# Mutational analysis of a minibinder against RuvC

The target is the crossover junction endodeoxyribonuclease RuvC from Candidatus Magasanikbacteria, possibly a single domain of it: MVILGIDPGFGRIGWGIIEGSGNDWAYVAHGCIETSAAHELSRRLFDLSEALDSIIDMYHPDLAAIESLFFNKNVTTGIQVAHARGVILLSCFKRKIEIVERTPSQVKQAVVGHGAATKDQIQKMIGLHLHLKTPITQDDAADAIAIALSAR

The starting design is a 78-residue minibinder: SPARRRVEREHPELLAYLRRHFPGVREALLDEIQDGEPVHVALVNAHYRVRQAEAPPEIKAEALRLILEAHDAERAAQ

Backbone model:
């Protein structure tokens, strides 16, 4: 089973791919989709869609895990993230990819074993779950891999 | 970098095609690899850049095919 994890943001969207079954999971890839702040929202959403389609074409995920939107912070940032999430959900639906949503607390619980885990604890546990020889250093990519792991 | 030299040696058909039709994509691909991006991730970014480029569909299709072949070869070598 191939799982695509997505950490939605504004202008930068982390993604990660894991593959496996049962208790046996492996890292496949990670990266970040960046869109230009010089472009209008509609163009940025188009660029996101095209980048996501490229990832889907290369890895053929069976399942996409996306972090739930949370408005506990900046409302303007939350609205911008909601636009990106809409494109991601639509693209996955059009490609017949099952979608699951996870809260930040659910992701932390799944990866570390408690819902208040620190970023360092998450990154360490990712390495253990996936038998990594070298750490994932991009924060957005590490978060996306954690989201994918939560959907195992 | 050693990774850049290896890619230039192992994927000459891809890089020649990109030099001819997508020189900006070729440059970005090699710069990302030089900067330490895993080769298979840099190839995902190249795939996206070709999709976005304005070029005849048949020229884009061949570039995408070559990128996917290189990507599959890199994953198989892991």
């Amino acid at each position: 089973m191939v799982i695509l994890g997505i950490d939605p943001g504004f202008g930068r969207i982390g993604w990660g791919i894991i593959e496996g079954s049962g208790n046996d999971w492996a890292y496949v890839a990670h990266g970040c989709i960046e869109t230009s702040a010089a472009h209008e929202l509609s163009r940025r959403l188009f660029d996101l869609s095209e980048a996501l389609d490229s990832i889907i074409d290369m890895y053929h995920p069976d399942l996409a895990a996306i972090e739930s939107l949370f408005f506990n912070k900046n409302v303007t940032t939350g609205i911008q993230v909601a636009h990106a999430r809409g494109v991601i959900l639509l693209s996955c639906f059009k490609r017949k990819i099952e979608i699951v949503e996870r809260t930040p607390s659910q992701v932390k619980q799944a990866v570390v074993g408690h819902g208040a885990a620190t970023k360092d604890q998450i990154q360490k546990m990712i390495g253990l779950h996936l038998h990594l020889k070298t750490p994932i250093t991009q924060d957005d990519a590490a978060d996306a891999i954690a989201i994918a792991l939560s959907a195992r | 970098s050693p990774a850049r030299r290896r890619v230039e040696r192992e994927h000459p058909e891809l890089l020649a095609y990109l030099r001819r039709h997508f020189p900006g994509v070729r440059e970005a691909l090699l710069d990302e690899i030089q900067d330490g991006e895993p080769v298979h991730v840099a190839l995902v970014n190249a795939h996206y850049r070709v999709r976005q480029a304005e070029a005849p569909p048949e020229i884009k299709a061949e570039a995408l095919r070559l990128i996917l072949e290189a990507h599959d070869a890199e994953r198989a070598a892991q």

The site on the target has an acidic helical stretch, formed by D47, E50, D53 and D57, with the small residues A51 and S54 among them. Beside it lies a more hydrophobic patch of I55, M58 and Y59, bordered by the strand residues W15, V28, A29 and H30. The starting binder presents H40, V41, V44, H47, Y48, R51 and Q52 from helix 4, and L68, H71 and R75 from helix 5.

Every structure and outcome here is computed, and none is measured. Each variant is made from, and compared with, the best design so far, called the incumbent.

## L68E

Binder L68, on helix 5, rests against target M58. With glutamate in its place, predicted affinity is higher, and the variant becomes the incumbent.

E68 gives up that hydrophobic contact and sits near the like charge of target D57, so its own contacts do not explain the gain. A small shift in the interface may be responsible: binder I67 now reaches target M58, and binder H40 and H71 hydrogen-bond to target Y59 and the M58 backbone, respectively. Binder V44 and R51 lose some packing.

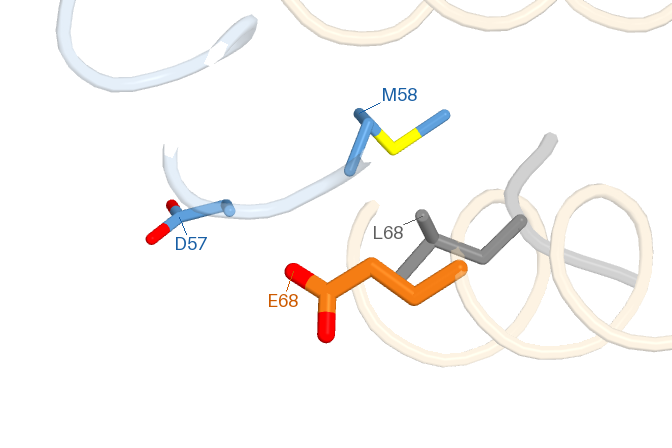
L68E near target D57 and M58, with the old side chain in gray, the new one in orange and target residues in blue. Dashes in these pictures mark polar contacts in a single prediction; a bond that most other predictions lack is treated as absent in the text.

## H40Y + H47V + Q52Y

All three positions lie on binder helix 4. H40 touches target A29 and hydrogen-bonds to Y59, H47 hydrogen-bonds to target S54 while lying against D57 and M58, and Q52 hydrogen-bonds to target D47. Predicted affinity is far lower for this combination.

The variant cannot be placed reliably on the target. Valine cannot make the side-chain hydrogen bond of histidine, and the tyrosines add bulk, but the effects cannot be separated.

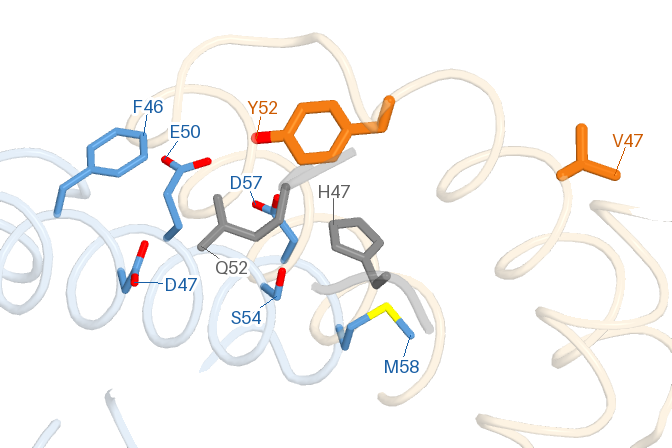
H47V and Q52Y laid onto the earlier design's pose, with target D47, E50, S54, D57 and M58.

## H71Y

On helix 5, binder H71 contacts target M58 and Y59 and hydrogen-bonds to the M58 backbone. Tyrosine here gives a much lower predicted affinity.

No dependable binding mode emerges. Tyrosine keeps an aromatic ring but carries its polar group farther out, which may not suit the local geometry.

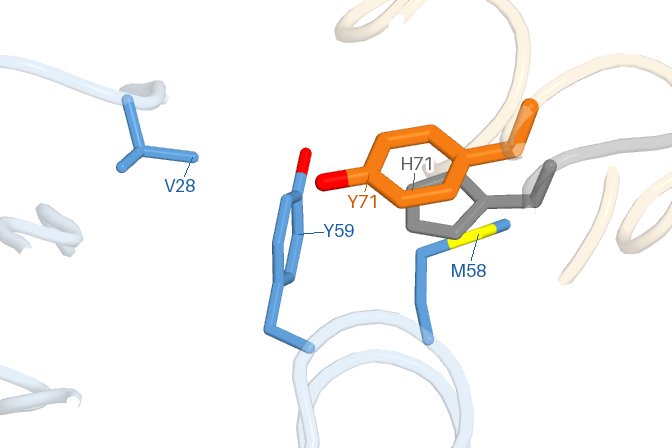
H71Y beside target V28, M58 and Y59.

## V44A + H47F + Y48F

Along binder helix 4, V44 sits against target M58 and Y59, H47 hydrogen-bonds to target S54, and Y48 lies over target E50 and A51. Together the mutations leave predicted affinity far below the incumbent's.

The modelled complex is too uncertain to yield contacts. The variant removes hydrophobic bulk at 44, hydrogen-bonding nitrogens at 47 and a hydroxyl at 48, and any of these could matter.

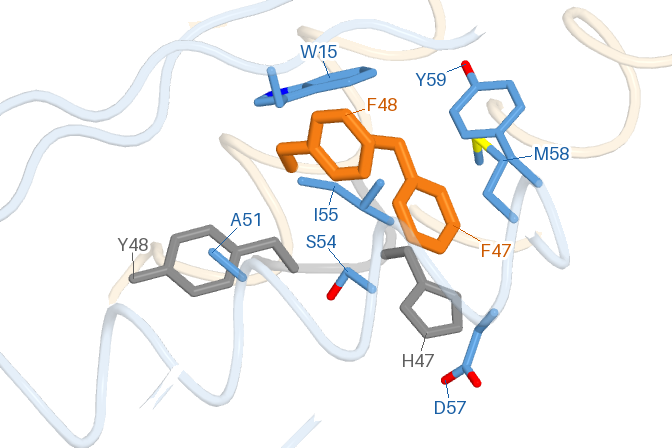
Y48F and H47F with target A51, S54, I55, D57 and M58.

## Y48F + I67L + R75N

Binder Y48 covers target E50 and A51. On helix 5, I67 touches target M58, while R75 forms a salt bridge with target E19 and contacts Y59. Predicted affinity is again much lower.

The binder's position is unresolved. Asparagine is short and neutral, so it cannot keep the salt bridge. Y48F is shared with the previous variant, but neither isolates it.

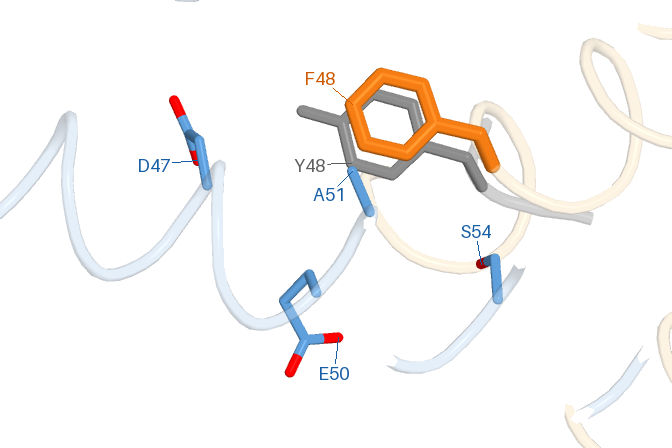
Y48F near target D47, E50, A51 and S54.

## R51K

Binder R51 projects from helix 4 into the acidic stretch, forming salt bridges with target E50, D53 and D57. With lysine, predicted affinity is essentially unchanged, and the incumbent stays.

K51 pairs only with target D57, and binder I67 loses its contact with target M58. Since the smaller network has no clear cost, positive charge here probably matters more than the exact arrangement of salt bridges.

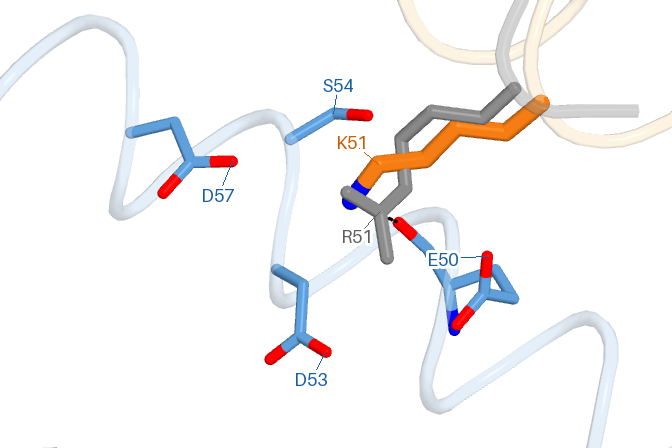
R51K among target E50, D53, S54 and D57.

## Y48A

The ring of binder Y48 lies against target E50 and A51. Cutting it back to alanine makes predicted affinity far higher, and this variant is the new incumbent.

A48 still touches target A51, and its backbone now hydrogen-bonds to target S54. Binder R51 regains its packing against S54, and binder Q52 settles against target D47, bonding to its backbone instead of its side chain. Binder I67 loses its contact with target M58, and H71 its hydrogen bond to that residue. The likely explanation is that tyrosine held the two helices apart and a methyl group lets them seat more closely.

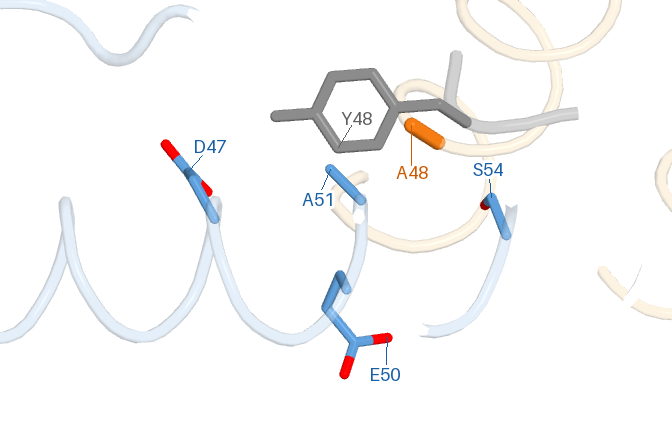
Y48A facing target D47, E50, A51 and S54.

## I59V

Binder I59, on helix 5, has no persistent contact with the target. Valine leaves predicted affinity about where it was, and the mutation is not kept.

V59 also stays clear of the target, consistent with a conservative change away from the interface.

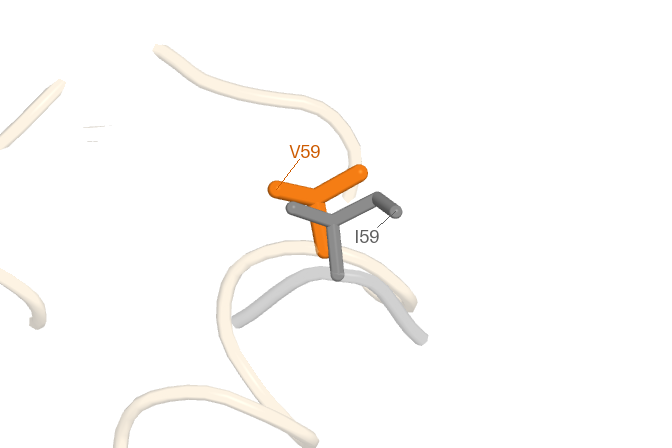
I59V, with no target residue close enough to be drawn.

## R51F + H71L + R75Q

Binder R51 bridges to target E50, D53 and D57 and hydrogen-bonds to the E50 backbone. Binder H71 contacts target M58 and hydrogen-bonds to Y59, which binder R75 also touches. The combination has a far lower predicted affinity.

No trustworthy pose is obtained. An uncharged ring among carboxylates is a plausible cause, although the helix 5 mutations may also contribute.

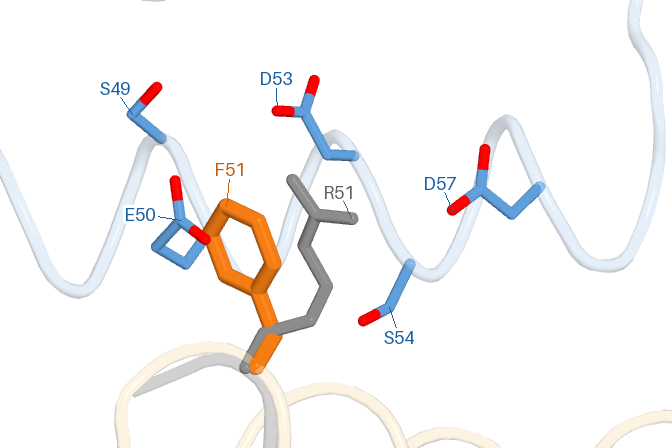
R51F laid onto the earlier design's pose, with target E50, D53, S54 and D57.

## A48R

Binder A48 touches target A51 and bonds through its backbone to target S54. Predicted affinity is much lower with arginine.

R48 keeps both interactions but gains no salt bridge, despite the acidic surroundings. Binder Q52 loses its packing against target D47 and returns to bonding with the side chain, and binder H71 again bonds to the target M58 backbone. These changes are modest for so large a drop, but they echo the arrangement seen with Y48, suggesting that bulk here hinders close seating.

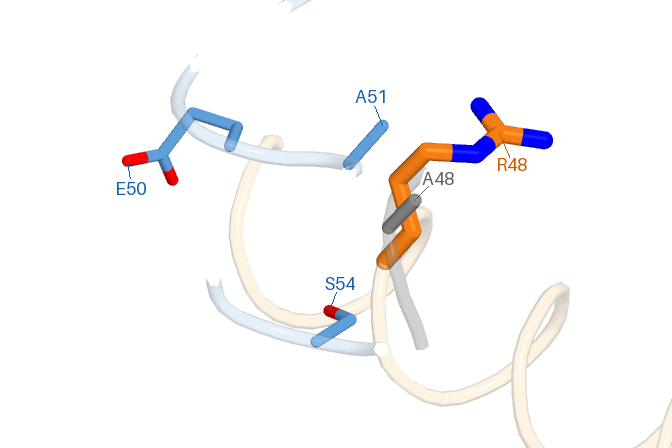
A48R against target E50, A51 and S54.

## H40D + H71W + Q78R

Binder H40 touches target A29, binder H71 lies against target M58 and Y59, and both histidines hydrogen-bond to Y59. Binder Q78, at the C terminus, makes no lasting contact. Predicted affinity is higher, and all three mutations pass into the incumbent.

W71 lies against target M58 and Y59, while D40 only grazes target Y59 and R78 only brushes target V28. The histidine hydrogen bonds to Y59 disappear, as do the contacts of binder H47 with target D57 and binder R75 with target Y59. The broad indole may cover the hydrophobic patch better, but no mutation can be credited individually. Given the H71Y result, simply enlarging the ring is not enough.

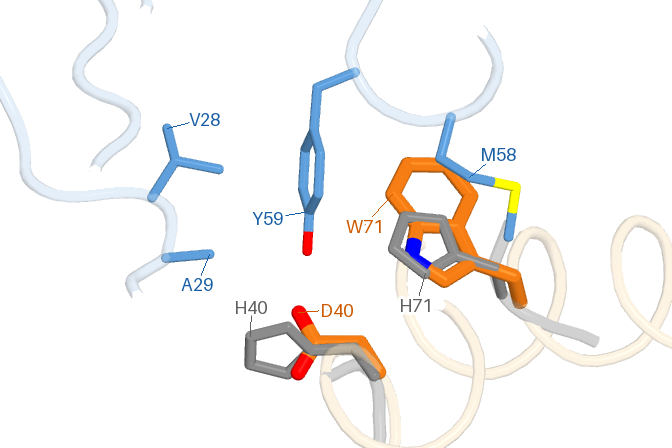
H71W and H40D with target V28, A29, M58 and Y59.

## R51E

Binder R51 lies against target S54 and pairs with target E50, D53 and D57. Reversing its charge gives a far lower predicted affinity.

The variant has no well-defined position on the target. Glutamate would replace attraction with repulsion in the acidic cluster. Together with the tolerance of lysine, this single mutation points to a need for positive charge.

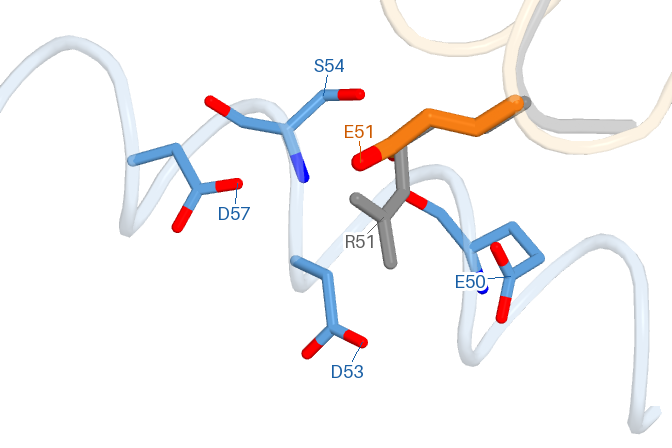
R51E laid onto the earlier design's pose, with target E50, D53, S54 and D57.

## A42T + H47R + W71F

Binder A42, on helix 4, has no stable target contact. Binder H47 hydrogen-bonds to target S54 and touches M58, and binder W71 covers target M58 and Y59. For this variant, predicted affinity is far lower.

T42 remains out of contact, and F71 keeps the partners of tryptophan. R47 gains a salt bridge with target D57 but loses the bond to S54. Target S54 now bonds to the backbone of binder V44 instead of A48, and binder R51 loses its bond to the target E50 backbone. Helix 4 may have shifted, though the smaller ring at 71 or the threonine could also be costly.

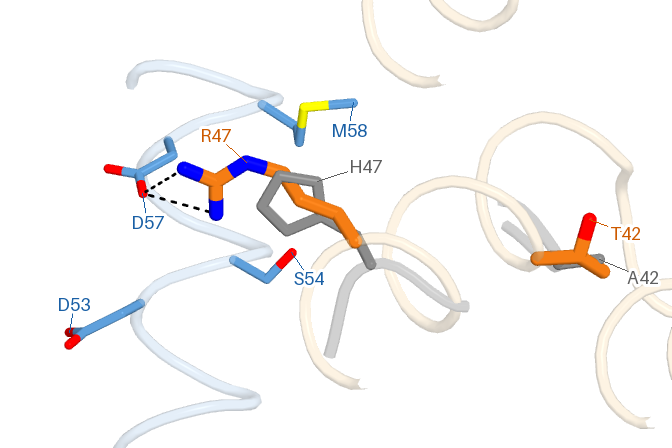
H47R and A42T with target D53, S54, D57 and M58.

## R51F + I67F + E68K

Binder R51 engages target E50, D53 and D57, whereas binder I67 and E68 only skim target M58. Predicted affinity falls far below that of the incumbent.

No reliable complex is modelled. Losing the charge at 51 would fit the other results at that position, but R51F is again accompanied by other mutations.

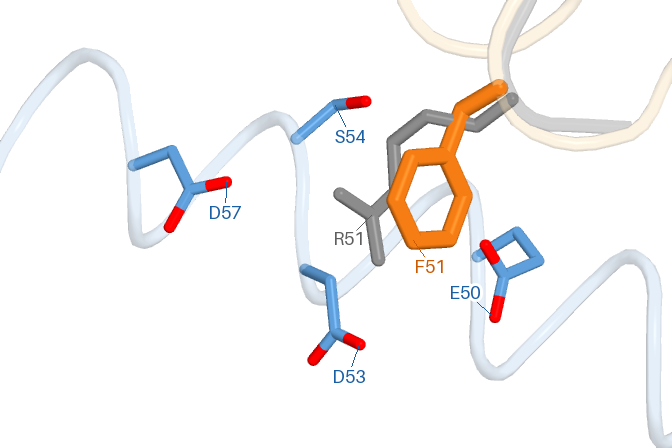
R51F laid onto the earlier design's pose, among target E50, D53, S54 and D57.

## A48H

Binder A48 sits against target A51, with its backbone bonded to target S54. Histidine makes predicted affinity much lower.

The binding mode becomes uncertain. Like tyrosine and arginine, histidine is probably too large for close approach at this point.

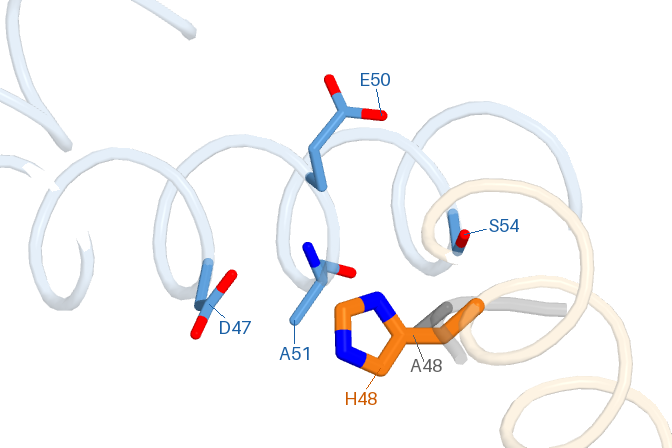
A48H near target D47, E50, A51 and S54.

## H47N

Binder H47 hydrogen-bonds to target S54 and lies against both S54 and M58. Predicted affinity is lower with asparagine, so the incumbent is retained.

N47 keeps the hydrogen bond but no longer reaches target M58. Target S54 again switches from the backbone of binder A48 to that of V44, and binder R51 loses its salt bridge with target D53 and its bond to the E50 backbone. Histidine's ring therefore seems to supply packing and positioning that a hydrogen bond alone does not.

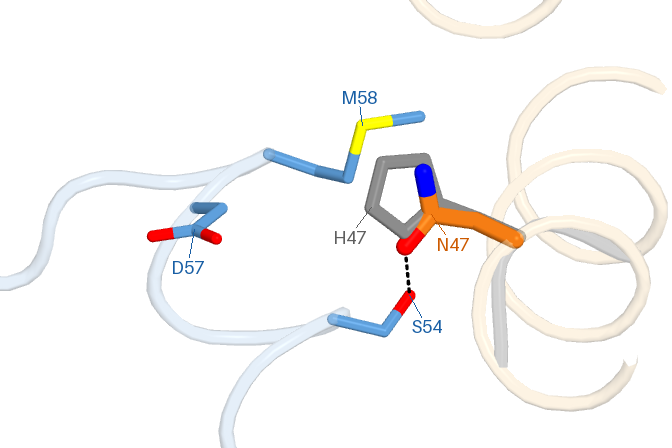
H47N beside target S54, D57 and M58.

## Final design

The best design carries H40D + Y48A + L68E + H71W + Q78R. Its predicted affinity is far higher than that of the starting design, and its interface is modelled with confidence.

Its sequence is: SPARRRVEREHPELLAYLRRHFPGVREALLDEIQDGEPVDVALVNAHARVRQAEAPPEIKAEALRLIEEAWDAERAAR

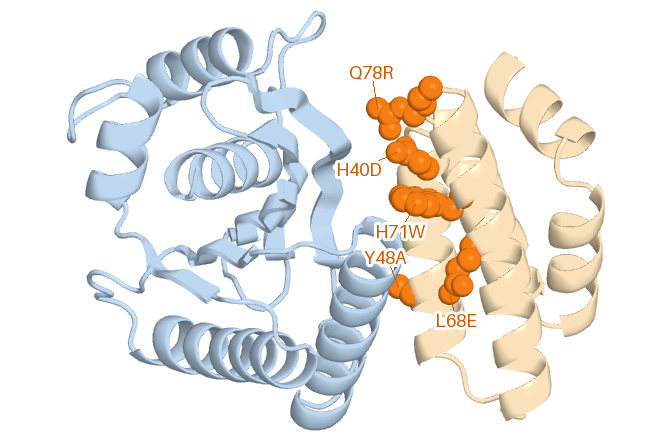
The final complex, with the target in pale blue, the binder in pale orange and side chains that differ from the start as orange spheres.

## What the predictions favor

Binder helix 4 carries most of the interface. The predictions favor a small side chain at 48, opposite target A51 and S54, where alanine far outperforms tyrosine, arginine and histidine. At 51 they favor a positive charge facing target E50, D53 and D57, with arginine and lysine comparable where tested. At 47 they favor histidine, which both bonds to target S54 and reaches M58. Binder Q52 adds a polar contact with target D47, although it is never varied alone.

The hydrophobic patch is covered by binder V41 against target W15, V44 against target I55, M58 and Y59, and W71 against target M58 and Y59. Support for these is less direct, since V41 is never varied and V44 and W71 change only in combinations. Glutamate is preferred to leucine at binder position 68, for reasons the contacts leave open.

The predictions argue against bulk at 48, negative charge at 51, asparagine at 47 and tyrosine at 71, and against assuming that an added salt bridge makes a better design.